# Fitting a helical minibinder to a bacterial PAS domain

How does a binder cover an oily patch without leaving the charges beside it unpaired? The target, a PAS domain S-box protein from Mycobacteriales, presents phenylalanine, leucine, valine and isoleucine side chains on a helix and neighbouring strands, with glutamates and aspartates close by.

Target sequence: MSLSTSDQLLPDFRRLFNSAPARYIVVDRQWRIVAVTDSAIAGTGLKREDILGKVVTDVFRDNPDDPTANGSQVLRDALERVVNERAGHTLPVQRYDIEINGVFEERYWQPLNEPVFDDSGAVEFIIHGVEDVTASMKSGTVRG

Starting binder, 82 residues: RRTRAERRRRRRLLRFLVALARVVLARIGTERERRRFDSRADAPLSADDDIDDLVRAIERQAREIGGAEARFMAEAFRAVLQ

Structure prediction before any mutation:
Amino acid sequence: MSLSTSDQLLPDFRRLFNSAPARYIVVDRQWRIVAVTDSAIAGTGLKREDILGKVVTDVFRDNPDDPTANGSQVLRDALERVVNERAGHTLPVQRYDIEINGVFEERYWQPLNEPVFDDSGAVEFIIHGVEDVTASMKSGTVRG
Amino acid sequence: RRTRAERRRRRRLLRFLVALARVVLARIGTERERRRFDSRADAPLSADDDIDDLVRAIERQAREIGGAEARFMAEAFRAVLQ
Repeated sequence: MSLSTSDQLLPDFRRLFNSAPARYIVVDRQWRIVAVTDSAIAGTGLKREDILGKVVTDVFRDNPDDPTANGSQVLRDALERVVNERAGHTLPVQRYDIEINGVFEERYWQPLNEPVFDDSGAVEFIIHGVEDVTASMKSGTVRG
Repeated sequence: RRTRAERRRRRRLLRFLVALARVVLARIGTERERRRFDSRADAPLSADDDIDDLVRAIERQAREIGGAEARFMAEAFRAVLQ
């Protein structure tokens, strides 16, 4: 049973996609991860084999030590928006801390989402791309 | 010669590449290309629509800027369109 188009793709293309020099996560209609680039999990300690098939917000959970963390809800809302509007969007910068070896690290992301349609015109997958803008967000507040 | 199953698989892959190319151009493209991403109508596009335009835009980015993401996308198109 295949969870994604990328799982049914030619083996060479799957390897090529994994090597993309950008952070892409591809999800299905249940928000399960069906493909992810090496860049998206680099430095996290996560293994691709452990996260494929898992719900993206379970893999990248909100920082439990921050009662204001809302990244998972914002992400779920954004994915629903892609389905409802049948269109991709660039989204505002979002704080979404990531867990690295058991420790949550402060991060800021510039996300965008794009639907992938099936033959019938229904949204089959969503490409979730992120750029780490943490350095840019912090550099404007410090004077030396 | 391709079978029916292979043609279906190729079409699905091309739809994925079209979506991926749009994402890439939204990130690294010209200001016009980036604005186009946010203003597009929500109608679905076939894998065959705009492929030539996307390939040309990606190859222009790879040639003129030389960024790793543009080169990746150009390689991806070549692998699938072969």

The binder meets this surface mainly with its first and fourth helices. Every structure and change in binding described here comes from computation, not from measurement. Each design is compared with the working design, the best so far. Edited residues always belong to the binder, and the residues they touch belong to the target.

## Aspartate in place of Leu17 and Glu69

Leu17, in the first helix, rests against the target's Phe13. Glu69, in the fourth, touches Ala22 and hydrogen-bonds to Tyr24. Does aspartate at both positions make a weaker binder?

Yes, a far weaker one is predicted, and the starting binder stays. No reliable bound arrangement emerges. Putting a charge against a phenylalanine ring is a plausible cause, although the edits are not tested separately.

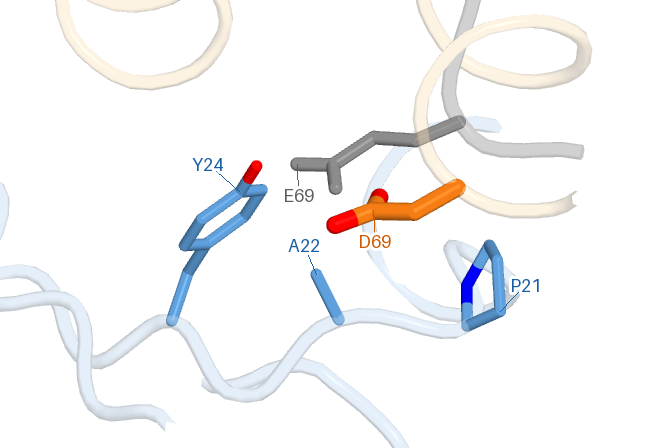
Aspartate in place of Glu69 near the target's Pro21, Ala22 and Tyr24, with the old side chain gray, the new one orange and target residues blue. The close-ups each come from a single predicted structure, whose polar contacts are dashed; a bond that most other predictions lack is treated as absent in the text.

## Leucine in place of Ala62

Ala62, in the third helix, makes no lasting contact with the target. How would leucine here change the interaction?

It is predicted to strengthen it, and this becomes the working design. Leu62 does not engage the target either, but the binder shifts, losing the salt bridge from its Arg22 to Glu114 and the contact from its Ala68 to Pro21. The contacts do not explain the gain; leucine may alter how the binder's own helices pack.

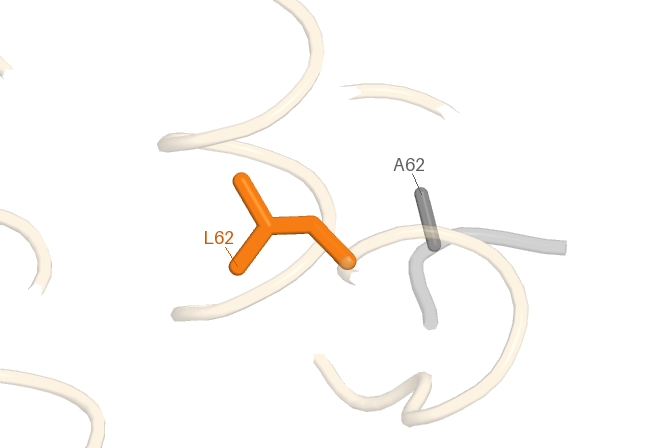
Leucine in place of Ala62, with the old binder laid onto the new pose and no target residue near enough to draw.

## Tyrosine in place of Arg9, glutamate in place of Ala26

In the first helix, Arg9 has no regular partner, while Ala26 lies against the target's Leu112. Do tyrosine and glutamate make the binder stick better?

No, predicted binding stays roughly where it is, and neither edit is kept. Tyr9 meets the target's Leu9 and Leu10 and hydrogen-bonds to the Leu10 backbone, while Glu26 still touches Leu112. Added contacts need not bring a net gain.

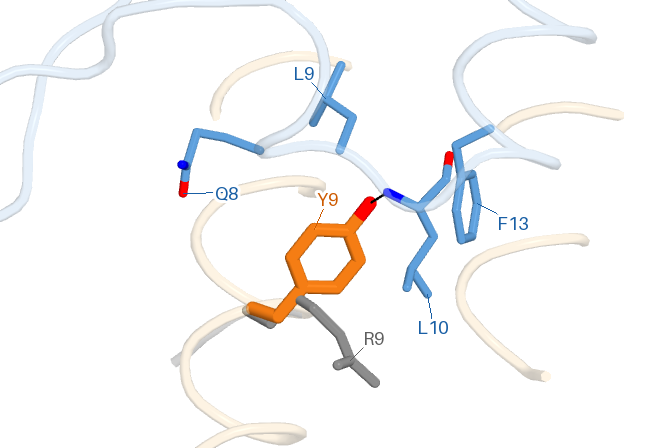
Tyrosine in place of Arg9, beside the target's Gln8, Leu9, Leu10 and Phe13.

## Tyrosine in place of Arg12, tryptophan in place of Arg15

Arg12 touches the target's Leu9 and forms a salt bridge with Glu124. Arg15 pairs with Asp119, lies along Asp118 and hydrogen-bonds to the Phe117 backbone. Would this aromatic variant bind less well than the working design?

Yes, much less well in the prediction, so it is dropped. Tyr12 hydrogen-bonds to Glu124, but Trp15 finds no stable partner. Both salt bridges vanish, which suggests that this acidic edge needs positive charge, though neither arginine's share is isolated.

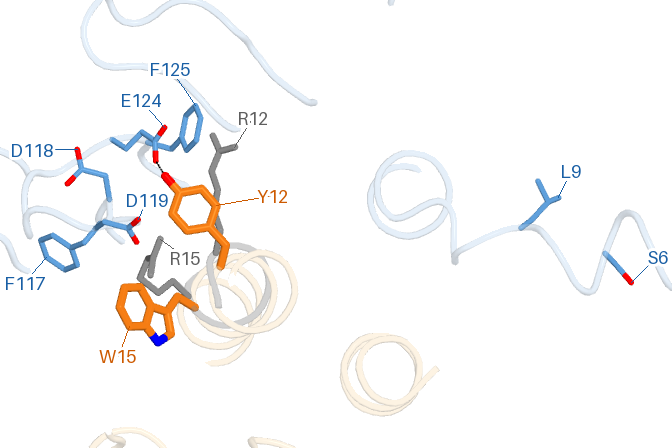
Tyrosine in place of Arg12 and tryptophan in place of Arg15, near the target's Phe117, Asp118, Asp119 and Glu124.

## Tyrosine in place of Glu69, valine in place of Ala76

In the fourth helix, Glu69 hydrogen-bonds to the target's Tyr24, and Ala76 grazes Leu16. Do tyrosine and valine weaken the binder?

Yes, they are predicted to, and both are discarded. Tyr69 gives up the hydrogen bond and leans on Pro21 and Ala22, while Val76 meets Phe13 and Leu16. Added bulk may keep the helix from seating well, but either edit could be responsible.

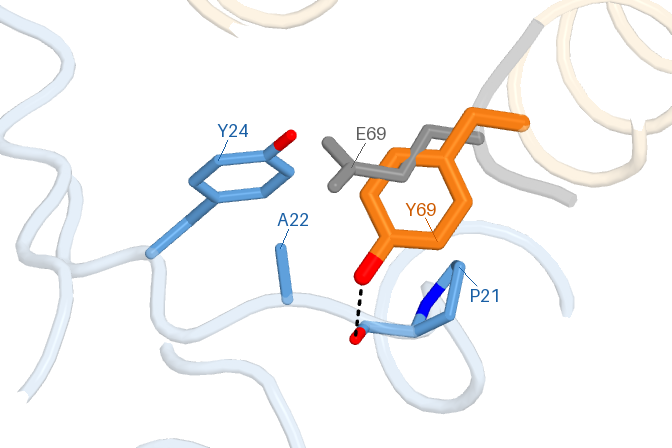
Tyrosine in place of Glu69, beside the target's Pro21, Ala22 and Tyr24.

## Alanine in place of Glu69

Glu69 offers its carboxylate to the target's Tyr24. How would alanine alone affect the interaction?

It likely would not change it, according to the model, and Glu69 stays. Ala69 only brushes Pro21, while the binder's Arg27 gains backbone hydrogen bonds to Gln110 and Gly129. The bond to Tyr24 seems dispensable, or these new contacts offset its loss.

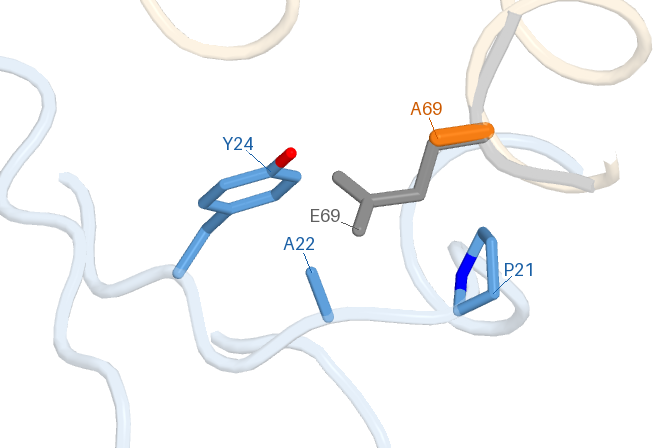
Alanine in place of Glu69, near the target's Pro21, Ala22 and Tyr24.

## Threonine in place of Ala26, serine in place of Glu69

Ala26 sits against the target's Leu112, and Glu69 bonds to Tyr24. Do two small hydroxyl side chains improve the grip?

No, computed binding is about level, and the working design stands. Thr26 keeps the Leu112 contact, Ser69 just reaches Pro21, and the binder's Arg27 again bonds to the Gln110 and Gly129 backbones. Both edited positions appear to tolerate small polar groups.

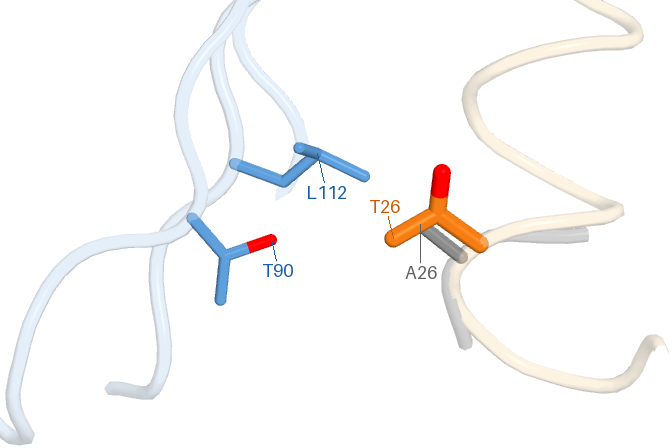
Threonine in place of Ala26, near the target's Thr90 and Leu112.

## Methionine in place of Ala19

Ala19, in the first helix, lightly touches the target's Glu114, Pro115, Val116 and Ile127. Would the methionine variant bind less well?

Yes, it is expected to bind far less well, and alanine stays. Met19 presses on Glu114, Pro115 and Val116. The light contacts of alanine probably mark a close approach between helix and strand, with little room for a longer side chain.

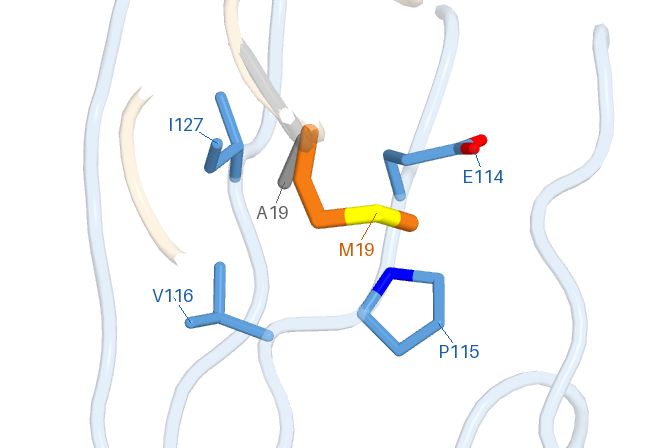
Methionine in place of Ala19, against the target's Glu114, Pro115, Val116 and Ile127.

## Histidine in place of Val23

Val23, a turn further along, nestles among the target's Tyr24, Leu112, Glu114 and Ile127. Does histidine make a weaker binder?

Yes, the prediction is weaker, so valine remains. His23 keeps those neighbours and hydrogen-bonds to the backbones of Leu112, Ile127 and Gly129, while the binder's Glu69 loses Tyr24. The new bonds probably fail to repay the cost of burying a larger, polar ring.

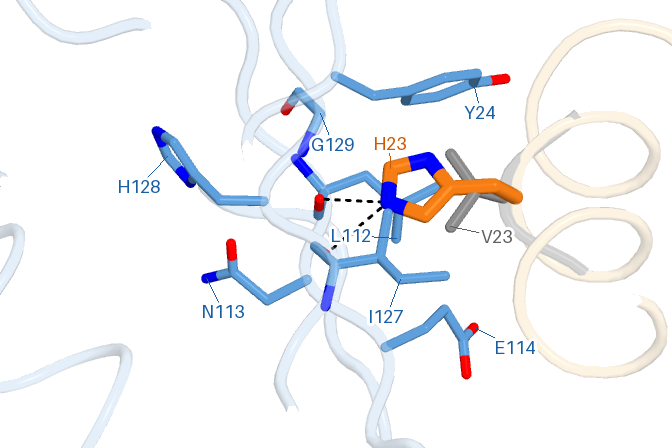
Histidine in place of Val23, among target residues including Tyr24, Leu112, Glu114, Ile127 and Gly129.

## Leucine in place of Arg8, valine in place of Arg9

Early in the first helix, Arg8 forms a salt bridge with the target's Asp119, and Arg9 is unpaired. How would leucine and valine change the interaction?

They are predicted to leave it much the same, and neither is adopted. Neither new side chain holds on to the target. The lost bridge may matter little because the binder's Arg15 also pairs with Asp119.

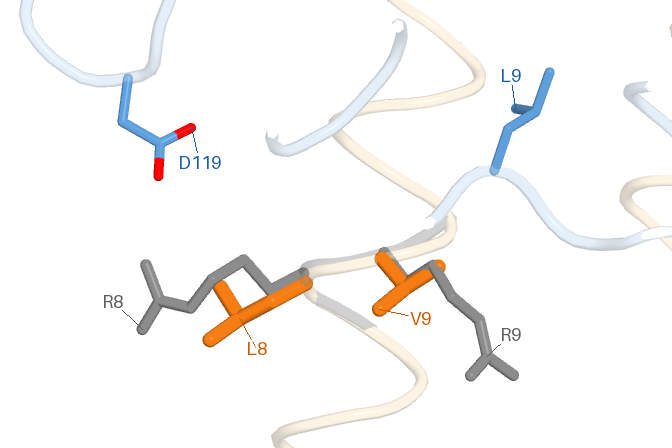
Leucine in place of Arg8 and valine in place of Arg9, near the target's Leu9 and Asp119.

## Leucine in place of Phe16, histidine in place of Ala19

Phe16 fits among the target's Phe13, Phe17, Val26, Val116 and Ile127, while Ala19 skims Glu114 through Val116 and Ile127. Does this pair of edits help the binder stick?

No, it makes predicted binding worse and is set aside. Leu16 touches only Leu9 and Phe13. His19 meets Val116 and Phe117 and bonds to the Pro115 backbone, while the binder's Arg15 no longer lies against Asp119. Crowding at position 19 would fit the methionine result, but this design alone cannot assign the loss.

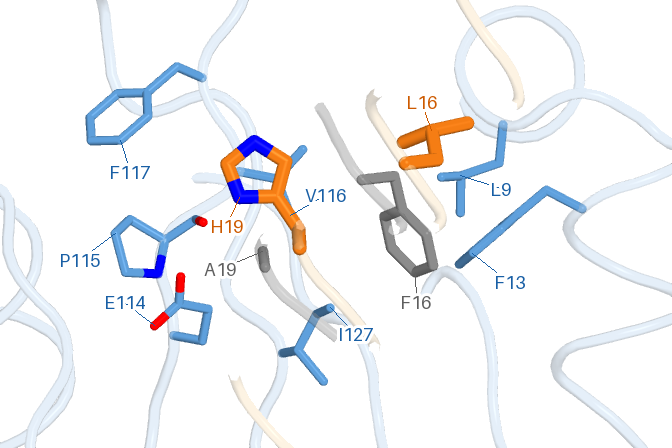
Leucine in place of Phe16 and histidine in place of Ala19, near the target's Leu9, Phe13, Pro115, Val116 and Phe117.

## Leucine in place of Phe16

Phe16 spans the target's oily patch from Phe13 to Ile127. Would leucine alone bind less well than the working design?

No, about as well in the model, and Phe16 is retained. Leu16 contacts Leu9, Leu10, Phe13 and Val116, while the binder's Val24 and Arg27 pick up Tyr24. A smaller nonpolar group apparently suffices, which points to histidine, alone or combined with leucine, as the trouble in the previous design.

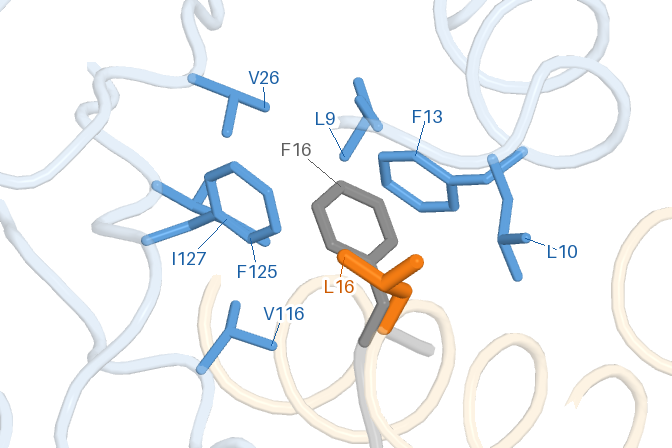
Leucine in place of Phe16, among target residues including Leu9, Leu10, Phe13 and Val116.

## Threonine in place of Val24

The binder's Val24 makes glancing contact with the target's Tyr24. Does the similarly shaped threonine weaken binding?

No, it is predicted to be equivalent, and is not carried forward. Thr24 hydrogen-bonds to Tyr24, while the binder's Glu69 stops doing so. Trading one partner for another plausibly leaves the balance unchanged.

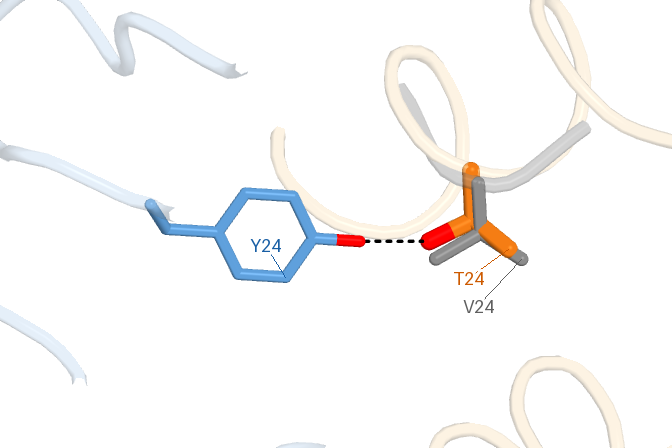
Threonine in place of Val24, beside the target's Tyr24.

## Phenylalanine in place of Leu13, tyrosine in place of Arg22

In the first helix, Leu13 rests on the target's Phe13, and Arg22 lies against Glu114. How would these two rings change the interaction?

They are predicted to weaken it greatly, and both are dropped. The new phenylalanine touches the target's Leu10 and Phe13, but Tyr22 hardly reaches Glu114, which now pairs with the binder's Arg40. Crowding at position 13 or lost charge at 22 could be responsible; the contacts do not settle it.

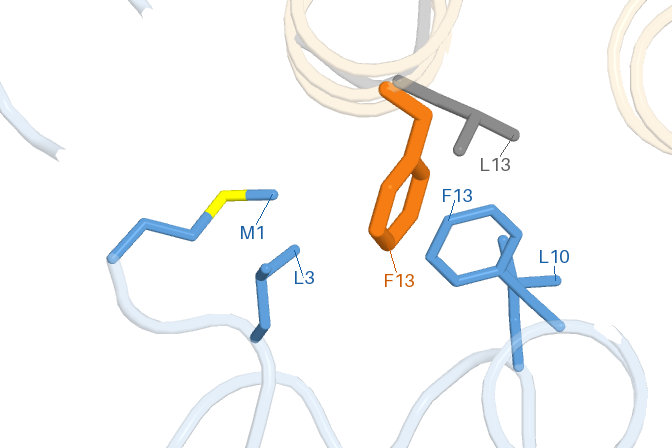
Phenylalanine in place of Leu13, near the target's Met1, Leu3, Leu10 and Phe13.

## Tyrosine in place of Arg8

Arg8 pairs its charge with the target's Asp119. Does tyrosine make the binder stick better?

No, predicted binding hardly moves, and arginine stays. Tyr8 only skims Asp119. As with leucine here, the result suggests that this salt bridge contributes little.

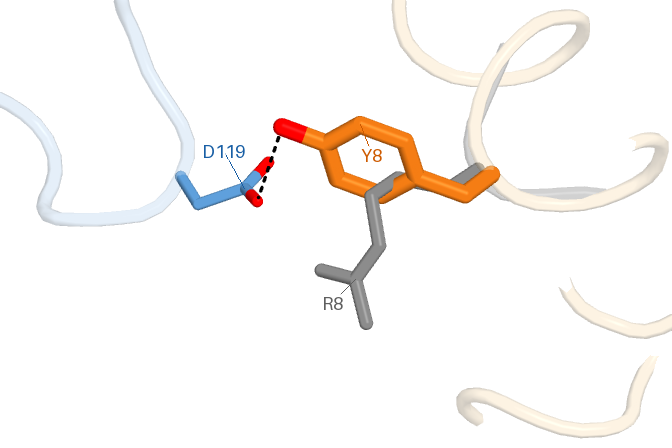
Tyrosine in place of Arg8, near the target's Asp119.

## Glutamate in place of Arg9, leucine in place of Pro44

Neither Arg9, in the first helix, nor Pro44, in the second, has a consistent target partner in the working design. Would this variant bind less well?

No, it is predicted to bind better, and it becomes the working design. Glu9 brushes the target's Ser4, Ser6 and Leu9, Leu44 stays clear, and the binder's Ala68 regains Pro21. These small changes hardly explain the gain. Glutamate may ease repulsion in an arginine-rich stretch, or removing proline may steady a helix, but neither edit can claim the credit alone.

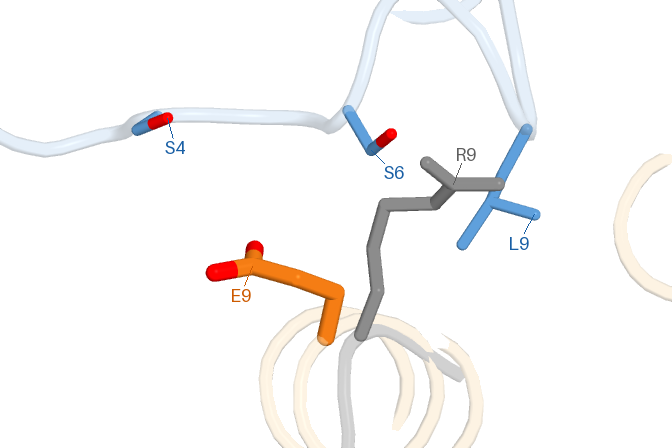
Glutamate in place of Arg9, near the target's Ser4, Ser6 and Leu9.

## Lysine in place of Ala79

Ala79, in the fourth helix, has no persistent contact with the target. Does lysine make a weaker binder?

No, just an equivalent one by prediction, so alanine stays. Lys79 reaches the target's Leu16, probably an exposed contact that adds little.

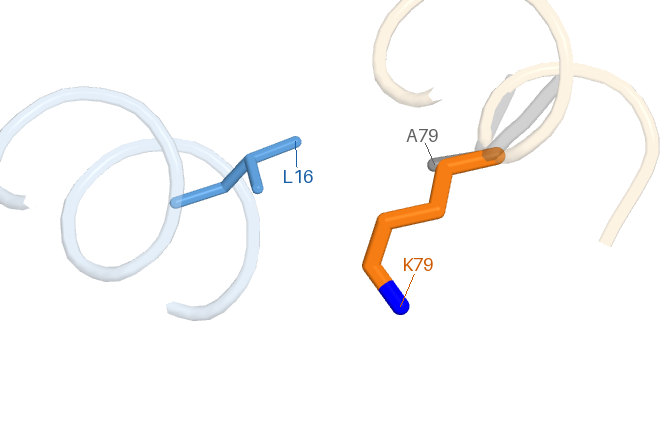
Lysine in place of Ala79, beside the target's Leu16.

## What this target wants from a binder

The best design carries glutamate in place of Arg9, leucine in place of Pro44 and leucine in place of Ala62. It is predicted to bind far better than the starting binder, with a confidently modelled interface.

Final binder: RRTRAERRERRRLLRFLVALARVVLARIGTERERRRFDSRADALLSADDDIDDLVRAIERQLREIGGAEARFMAEAFRAVLQ

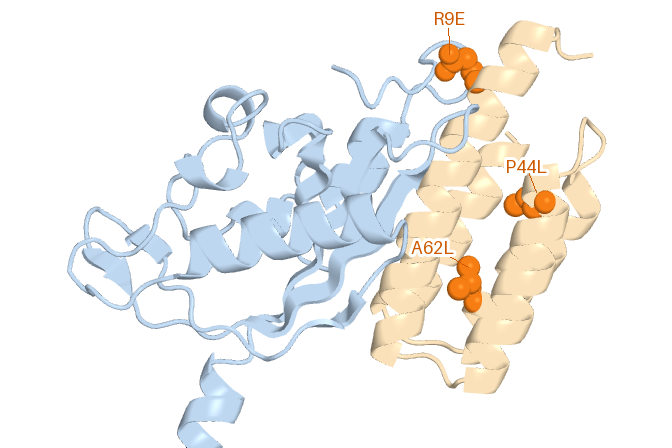
The final complex, with the target pale blue, the binder pale orange and side chains that differ from the start as orange spheres.

The predictions favor a nonpolar face on the first helix. The binder's Leu13, Phe16, Leu20 and Val23 cover a patch that includes the target's Phe13, Phe17, Tyr24, Leu112, Val116 and Ile127. Leucine can serve at position 16, but position 19 is best kept as small as alanine, and 23 compact and nonpolar. From the fourth helix, Phe72 covers the target's Leu16, Ala20 and Pro21, a contact that no edit tests.

At the acidic edge, they favor keeping the binder's Arg12 and Arg15 opposite Glu124 and Asp119, and, less certainly, Arg22 beside Glu114. Binder positions 8, 24, 26 and 79 tolerate the changes tried, and 69 accepts alanine or serine.

The predictions discourage bulk where the first helix approaches the target's strands, polar groups within the oily patch, and aromatic replacements for the Arg12 and Arg15 pair. Extra contacts are an unreliable guide: the computed gains come from residues that touch the target lightly or not at all, so the binder's own packing and charge deserve attention too.